# A nanobody against Wigglesworthia dCTP deaminase

The surface covered by this nanobody was a stretch of β-strands and adjoining loops on dCTP deaminase from Wigglesworthia glossinidia brevipalpis, where aromatic and aliphatic side chains lay among charged ones. All structures and outcomes described here were predicted by computer, and binding was never measured.

Target sequence: MRLCDRDIEIWLKKNKLIITPRPSKDRINGATVDLKLWNKFRIFESYNAAYIDFDLISSLKNNNSNSWNYNMTNEIKISEKEKFFLHPGELVLALTLESITIPDNLIGWLDGRSSLARFGLMVHATSHRIDPGWSGNIVLEFYNSGKLPILLRPNMIIGSISFELLTNSAIRPYNKKKNAKYLNQIDTVIKINNLT

Starting nanobody: QLQLVESGGGLVQPGGSLRLSCAASGFTVSDYNMAWVRQPHGKGLEYIATILDTGGSTYYSDSVKGRFTISRDNAKNTLYLQMNSLKPEDTAMYYCARLGSFDGGGPDYKGQGTQVTVSS

The predicted pose of the binder on its target:
Amino acid sequence: MRLCDRDIEIWLKKNKLIITPRPSKDRINGATVDLKLWNKFRIFESYNAAYIDFDLISSLKNNNSNSWNYNMTNEIKISEKEKFFLHPGELVLALTLESITIPDNLIGWLDGRSSLARFGLMVHATSHRIDPGWSGNIVLEFYNSGKLPILLRPNMIIGSISFELLTNSAIRPYNKKKNAKYLNQIDTVIKINNLT
Amino acid sequence: QLQLVESGGGLVQPGGSLRLSCAASGFTVSDYNMAWVRQPHGKGLEYIATILDTGGSTYYSDSVKGRFTISRDNAKNTLYLQMNSLKPEDTAMYYCARLGSFDGGGPDYKGQGTQVTVSS
């Protein structure tokens, strides 16, 4: 079952669901919370690579300097008065203004706005699911499927999130998979095989 | 190198006050949404106060609203949390956090924390 606007307000008040900055009530409607665009983008640059190799990207993750995002993208920040134009066929990463912490008994579902989508703005490729135990800003995968550049501004409403109640708390929520494998070791399955 | 260093924690009686500081290096505090986050022993993280990079608007959880104040000093590149009317339930490890990670869940950076204990 999904949380309605009444449920969302109660869960926020009780600190069972955390959204910071706290959304005003006019952004909580029916079963969704409207989300705003923050002011940071990562743009994909042409480098000396002819194709994407996921095995190579995995190797770069093992280095002490950068994730694949930093090797393949440049970060830009725009002011409140600046404009960002998303050109047809362009893929850009962005962030919601809000940081969202989802408990282990909820799952989040991100959707774009129909009014923006009809002009070609896509806000996710495959990652509209926000897992139990997630904490942080939502990464947006902007793509322009239309014919004209789309103007993006900081603080515009770019999408919405709804929350679905799980039948039980997840035993492997996002925060436990990342940090809780037996005492911060790398392999999350080691607790079953080699733990204490 | 990016660094966040919290200080100003300690033992205080109920009704008392503390001021926490977070010295940032390697980045400009006013360029990011910044937060104070606390973790009571054996419990999850609670985002208690946020200050926006643009306009300096502040937001608080219901548990601390009216008692705690987040602020920053751009000249010292430092974030503050003024805590008044402290209660035993405010006992926790307190962290400052930089928000806006592209690399997945969690704050972009978090300090090592400072312990606040409210006890008679």
């Amino acid at each position: 079952m999904r949380l309605c606007d009444r449920d969302i307000e109660i869960w926020l008040k009780k600190n069972k669901l955390i959204i910071t900055p706290r959304p005003s009530k006019d952004r909580i409607n029916g079963a969704t919370v409207d989300l705003k665009l923050w002011n940071k983008f990562r743009i994909f640059e042409s480098y000396n690579a002819a194709y994407i190799d996921f095995d190579l990207i995995s190797s770069l993750k093992n280095n002490n300097s950068n994730s694949w995002n930093y090797n393949m993208t440049n970060e830009i920040k725009i002011s409140e008065k600046e404009k960002f134009f998303l050109h047809p066929g362009e893929l850009v990463l962005a962030l919601t203004l809000e940081s969202i912490t989802i408990p282990d008994n909820l799952i989040g579902w991100l959707d774009g706005r129909s009014s923006l989508a009809r002009f070609g703005l896509m806000v996710h490729a495959t990652s509209h699911r926000i897992d139990p135990g997630w904490s942080g800003n939502i990464v947006l995968e902007f793509y322009n499927s239309g014919k004209l550049p789309i103007l993006l501004r900081p603080n515009m409403i770019i999408g919405s999130i709804s929350f679905e109640l799980l039948t039980n708390s997840a035993i492997r929520p996002y925060n436990k998979k990342k940090n809780a494998k037996y005492l911060n070791q790398i392999d999350t399955v080691i607790k079953i095989n080699n733990l204490t | 190198q990016l660094q966040l260093v919290e200080s100003g924690g300690g033992l205080v009686q109920p009704g008392g006050s503390l001021r926490l500081s977070c010295a940032a290096s390697g980045f400009t505090v006013s360029d990011y949404n910044m937060a104070w986050v606390r973790q009571p022993h054996g419990k999850g993280l609670e985002y208690i106060a946020t200050i926006l990079d643009t306009g300096g608007s502040t937001y608080y959880s219901d548990s601390v609203k009216g008692r705690f104040t987040i602020s920053r000093d751009n000249a010292k590149n430092t974030l503050y949390l003024q805590m008044n009317s402290l209660k035993p339930e405010d006992t926790a490890m307190y962290y400052c956090a930089r928000l806006g990670s592209f690399d997945g869940g969690g704050p972009d950076y978090k300090g090592q924390g400072t312990q606040v204990t409210v006890s008679s």

Residues are numbered sequentially along each chain, not by an antibody scheme, and belong to the nanobody unless marked as the target's. Each mutant was built from and compared with the best design so far, called the reference.

## CDR2 and CDR3 on the target's strands

L52→M/F102→R scored slightly above the starting design and became the reference. In the CDR2 loop, M52 kept the leucine's contact with target L97 and also reached target P21. In CDR3, F102 had lain against target K40, F41, R42, L93, A94 and L95. The pose shifted, and R102 touched target L95 and V139 and formed a salt bridge with target E75, though close to the like charge of target R42. Neither substitution could be credited alone.

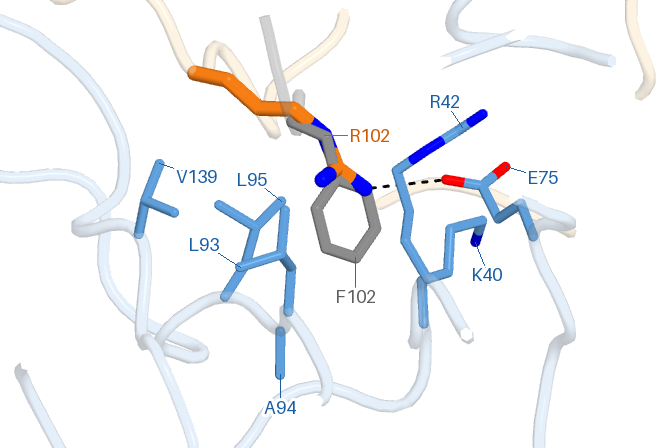
F102→R beside target R42, E75, L95 and V139, with the old side chain gray, the new one orange and target residues blue. The close-ups each come from a single predicted structure, whose polar contacts are dashed; a bond that most other predictions lack is treated as absent in the text.

M52→L/G55→T/R102→F scored far below the reference and could not be placed reliably on the target. This mutant was simply the starting design plus G55→T, which implicated the threonine. G55 had made no steady target contact, so CDR2 may have needed a backbone conformation that glycine adopts more easily.

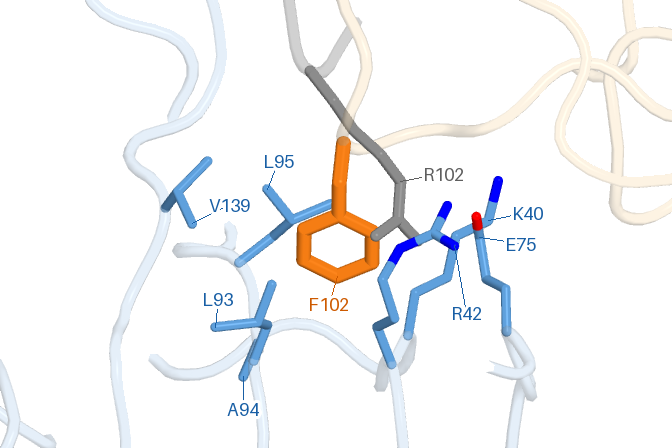
R102→F near target K40, R42, E75 and L95.

For R102→F/G104→L/P107→Q, predicted binding was stronger, and all three substitutions were carried forward. In a shifted pose, F102 returned to its broad patch on the strands. Q107 lay against target W134 and Y174, whereas proline had lacked a steady partner. L104 gave up the glycine's backbone hydrogen bond to target S135 and only grazed the surface. The added packing at 102 and 107 plausibly outweighed that loss.

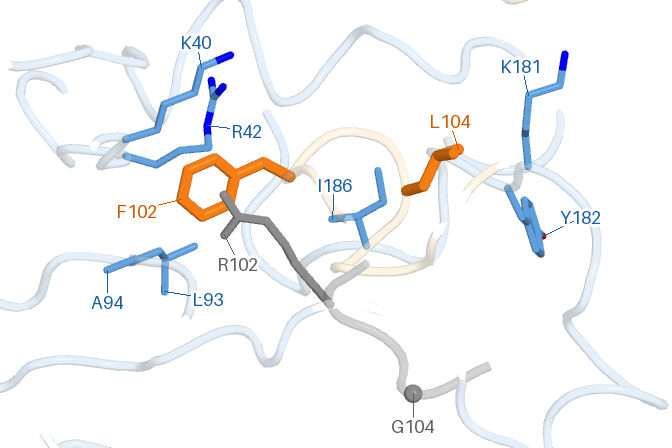
R102→F/G104→L near target K40, R42, L93 and I186, with the old binder laid onto the new pose.

## The CDR3 backbone and the polar contacts

G106→I was predicted to be severely damaging. The glycine had shared a backbone hydrogen bond with target N137, while the isoleucine merely brushed target V189 in a different pose. A β-branched side chain probably kept the two backbones from approaching as before.

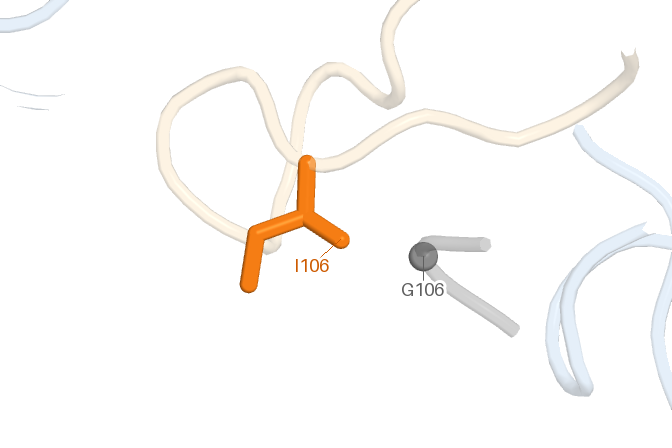
G106→I, with the old binder laid onto the new pose and no target residue close enough to draw.

T54→D/D108→M scored level with the reference and was not kept. D54 lost the threonine's hydrogen bond to target N39 and its contact with target E80. M108 preserved a backbone bond to target S135 but lost the aspartate's hydrogen bond to target S99. New bonds from Y47 and T50 to target T20 may have compensated.

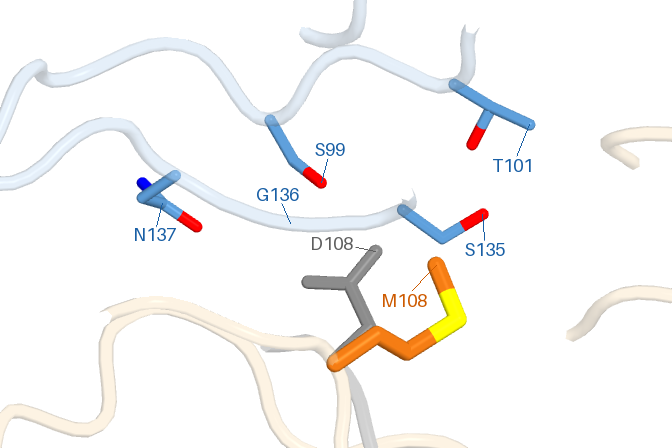
D108→M beside target S99, S135 and G136.

With G100→T, predicted affinity was far lower, and no dependable pose emerged. The backbone of G100 had bonded to target N137. As at position 106, a branched side chain may have crowded the loop or restricted its shape.

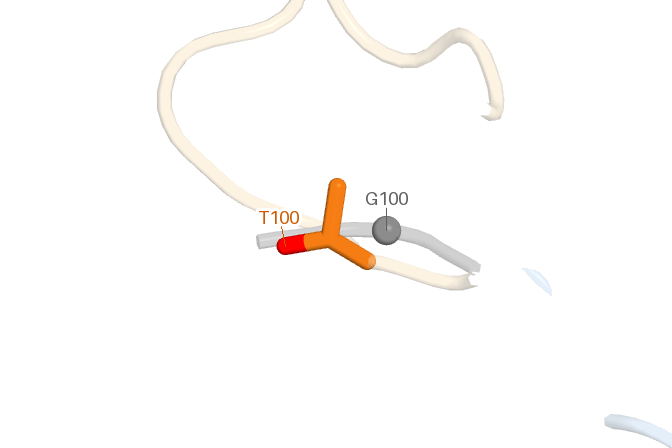
G100→T, with the old binder overlaid on the new pose and no target residue within drawing range.

D31→Q/D53→W/D108→Q scored far below the reference, leaving the binding mode uncertain. D31 in CDR1 and D53 in CDR2 had both formed salt bridges with target K77. D53 had also hydrogen-bonded to target W38 and N39, and D108 to target S99. Removing these carboxylates and adding a bulky indole probably disrupted the network, though the share of each substitution was unknown.

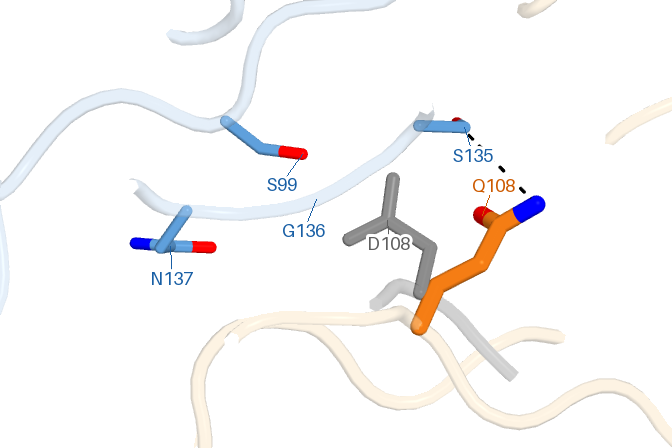
D108→Q beside target S99, S135 and N137.

## The rim around target W38 and E80

T54→N was predicted to be slightly advantageous and entered the reference. Threonine had bonded to target N39 and rested against target E80. Asparagine instead hydrogen-bonded to that glutamate and touched target W38, while D53 gained a salt bridge with target K40. An amide is a good donor to a carboxylate, which may explain the small gain.

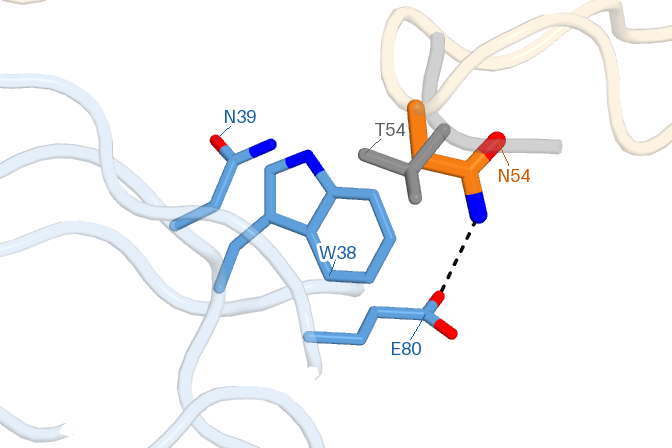
T54→N among target W38, N39 and E80.

N54→Y gave weaker predicted binding. Tyrosine lay against target N39 and E80 and bonded to target N155, but the hydrogen bond to target E80 disappeared, as did the contacts of positions 52 and 54 with target W38. The large ring apparently fitted this rim less well.

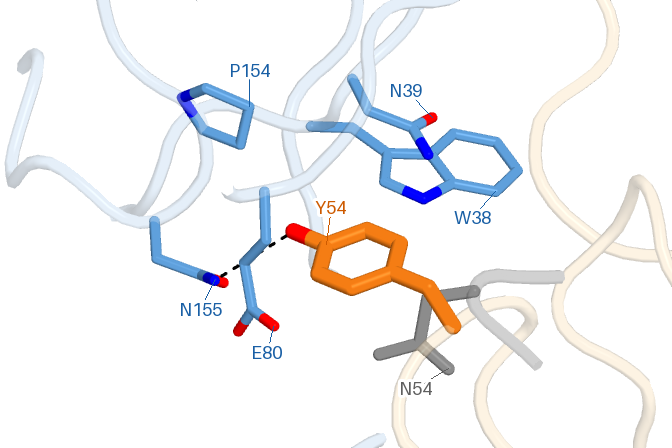
N54→Y among target W38, N39, E80 and N155.

## The patch around target L95 and the periphery

S101→M/F102→A scored far below the reference and yielded no trustworthy complex. S101 had only skimmed target L95, whereas F102 had covered target residues 40–42 and 93–95, along with target E75 and V139. Loss of the ring was the likelier cause, although it was not tested separately from the methionine.

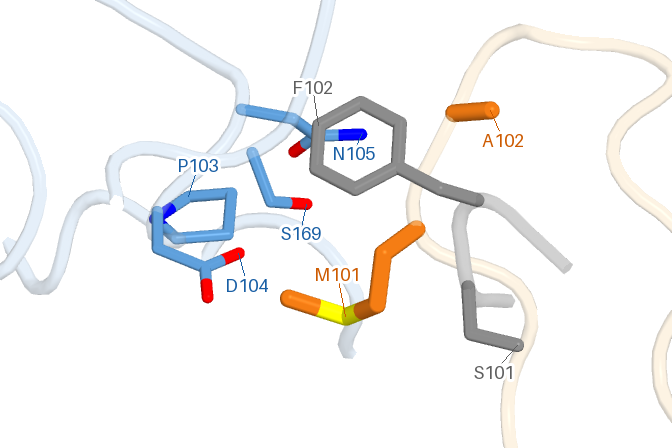
S101→M/F102→A near target P103, D104, N105 and S169, with the old binder laid onto the new pose.

V29→I was predicted to be tolerated, and the reference stood. Neither side chain at this CDR1 position made steady contact with the target, and the contacts that changed elsewhere had little net effect.

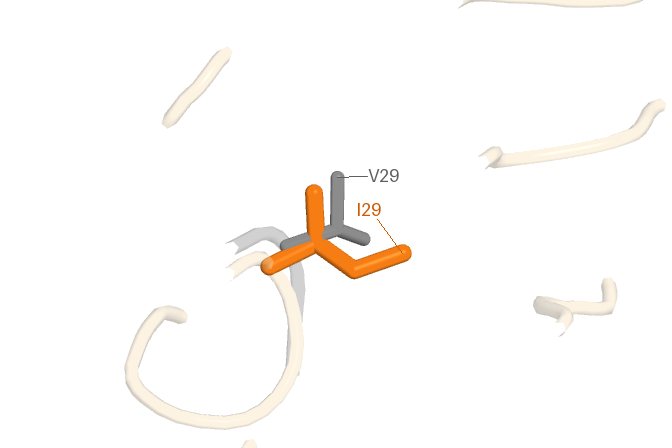
V29→I, with no target residue near enough to draw.

For F102→Y/Q107→P/D108→Q, predicted affinity was much lower. In a shifted pose, Y102 bonded to the backbone of target K40 and F41 but no longer touched target E75 or V139. P107 left target W134 and Y174 for target K178, Y182 and Q185. Q108 kept the bond to target S99 but lost the backbone pairing with target S135. The new contacts seemed a poor exchange, but no single substitution could be blamed.

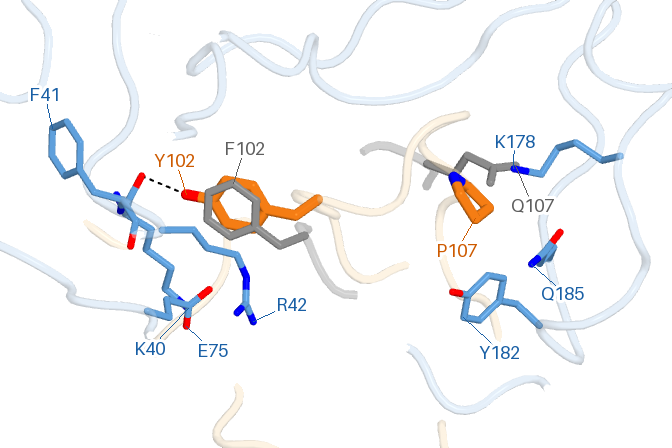
F102→Y/Q107→P with target K40, F41, K178, Y182 and Q185.

M52→V/Y59→M/Y109→F was predicted to be highly damaging. The shorter V52 lost target W38 and scarcely reached target P21. M59 kept the tyrosine's contact with that proline and added target R22. F109 met target residues 183–186, whereas Y109 had made no steady contact. Looser packing around position 52, and between Y47 and target T20, may have cost more than these additions returned.

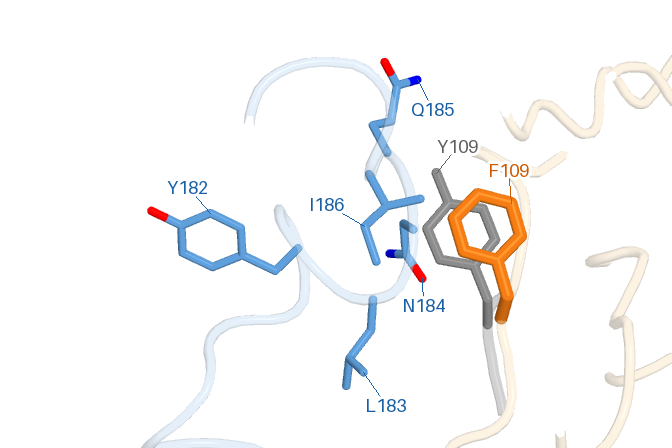
Y109→F beside target L183, N184, Q185 and I186.

## The CDR2 edge and the strand around target S135

M52→L alone scored about the same as the reference, so methionine stayed. Leucine kept the contact with target W38 and traded target P21 for target L97. Either hydrophobic side chain seemed able to fill the site.

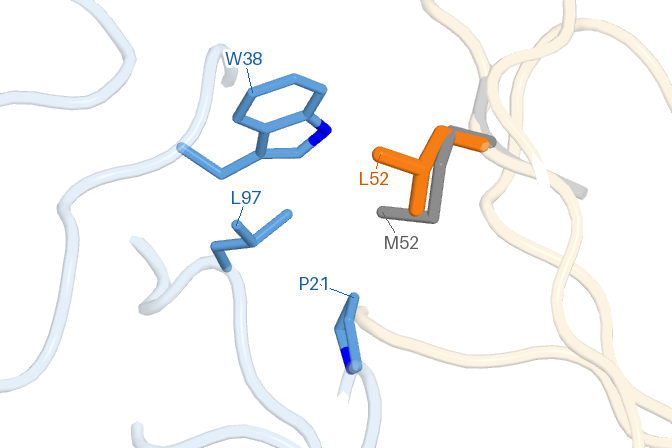
M52→L among target P21, W38 and L97.

D108→M alone scored below the reference. The backbone bond to target S135 survived, but the hydrogen bond to target S99 and the contact with target G136 did not. This suggested a preference for a short polar side chain, perhaps masked earlier when the same substitution came with T54→D.

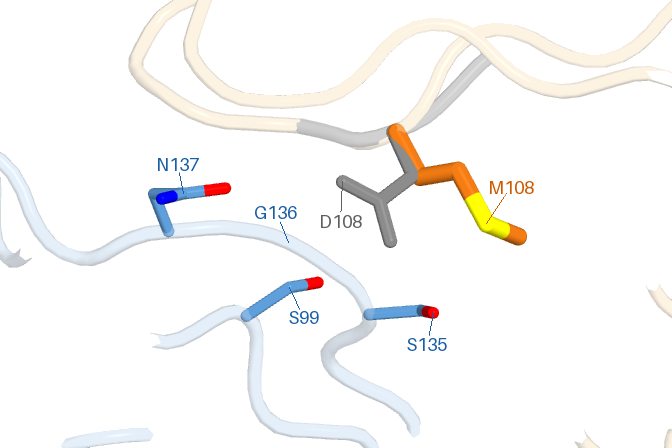
D108→M near target S99, S135, G136 and N137.

N54→E left predicted binding essentially unchanged and was not retained. The asparagine's contact with target W38 was lost, but glutamate bonded to target N39 and the backbone of target E80, and touched target S79. These bonds may have offset the cost of approaching another acid.

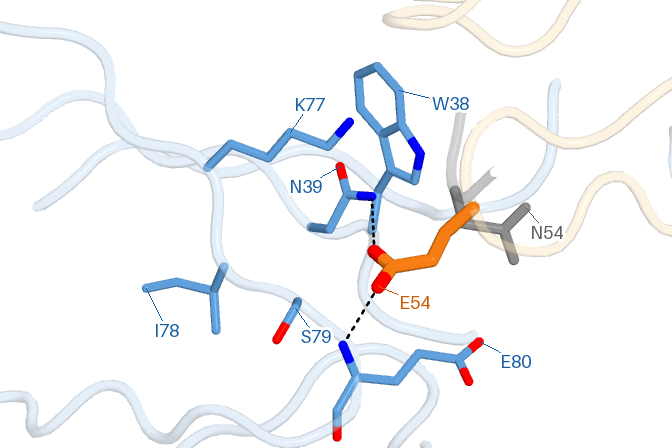
N54→E beside target N39, S79 and E80.

L104→Q/Q107→L made predicted binding far weaker, with no convincing placement of the nanobody. L104 had made only glancing contact with target N66, while Q107 had rested on target W134 and Y174. The old contacts pointed toward position 107, but an effect of 104 on loop shape could not be excluded.

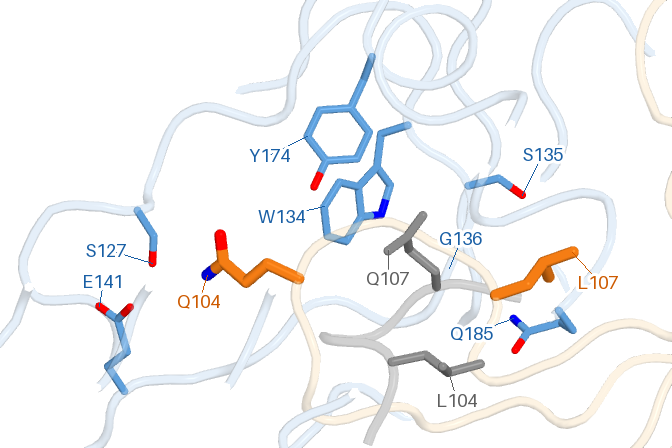
L104→Q/Q107→L near target W134, S135 and Y174.

## The whole interface

The best design carried L52→M/T54→N/G104→L/P107→Q. It scored far above the starting nanobody, and its interface was predicted with confidence.

Final sequence: QLQLVESGGGLVQPGGSLRLSCAASGFTVSDYNMAWVRQPHGKGLEYIATIMDNGGSTYYSDSVKGRFTISRDNAKNTLYLQMNSLKPEDTAMYYCARLGSFDLGGQDYKGQGTQVTVSS

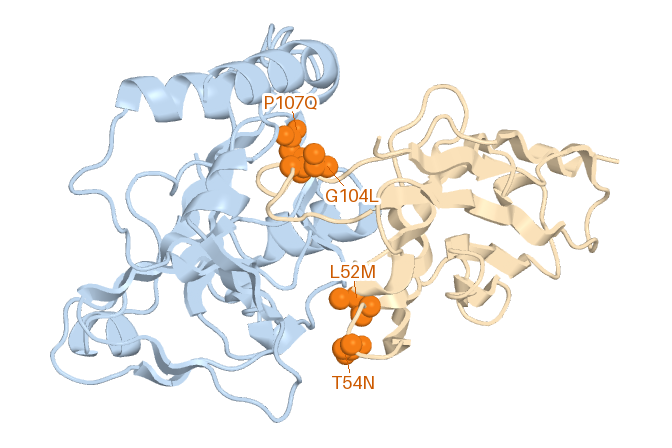
The final complex, with the target pale blue, the nanobody pale orange and the side chains that differ from the start as orange spheres.

The predictions favored phenylalanine at 102, spread over target residues 40–42 and 93–95, although arginine was accommodated there in one double mutant. They favored glycines at 100 and 106 for backbone bonds to target N137, and aspartate at 108 beside target S99 and S135. Glutamine at 107, against target W134 and Y174, and leucine at 104 were supported only in combination.

In CDR2, the preferred pattern was methionine or leucine at 52 beside target W38, and a polar, nonaromatic residue such as asparagine or glutamate at 54. D53 supplied polar contacts to target W38, N39 and K40, and framework Y47 covered target I18 and T20, though neither was varied alone.

The predictions argued against β-branched residues in place of glycines 55, 100 and 106, tyrosine at 54 and methionine at 108. They also disfavored combinations that removed the ring at 102 or several interface aspartates at once.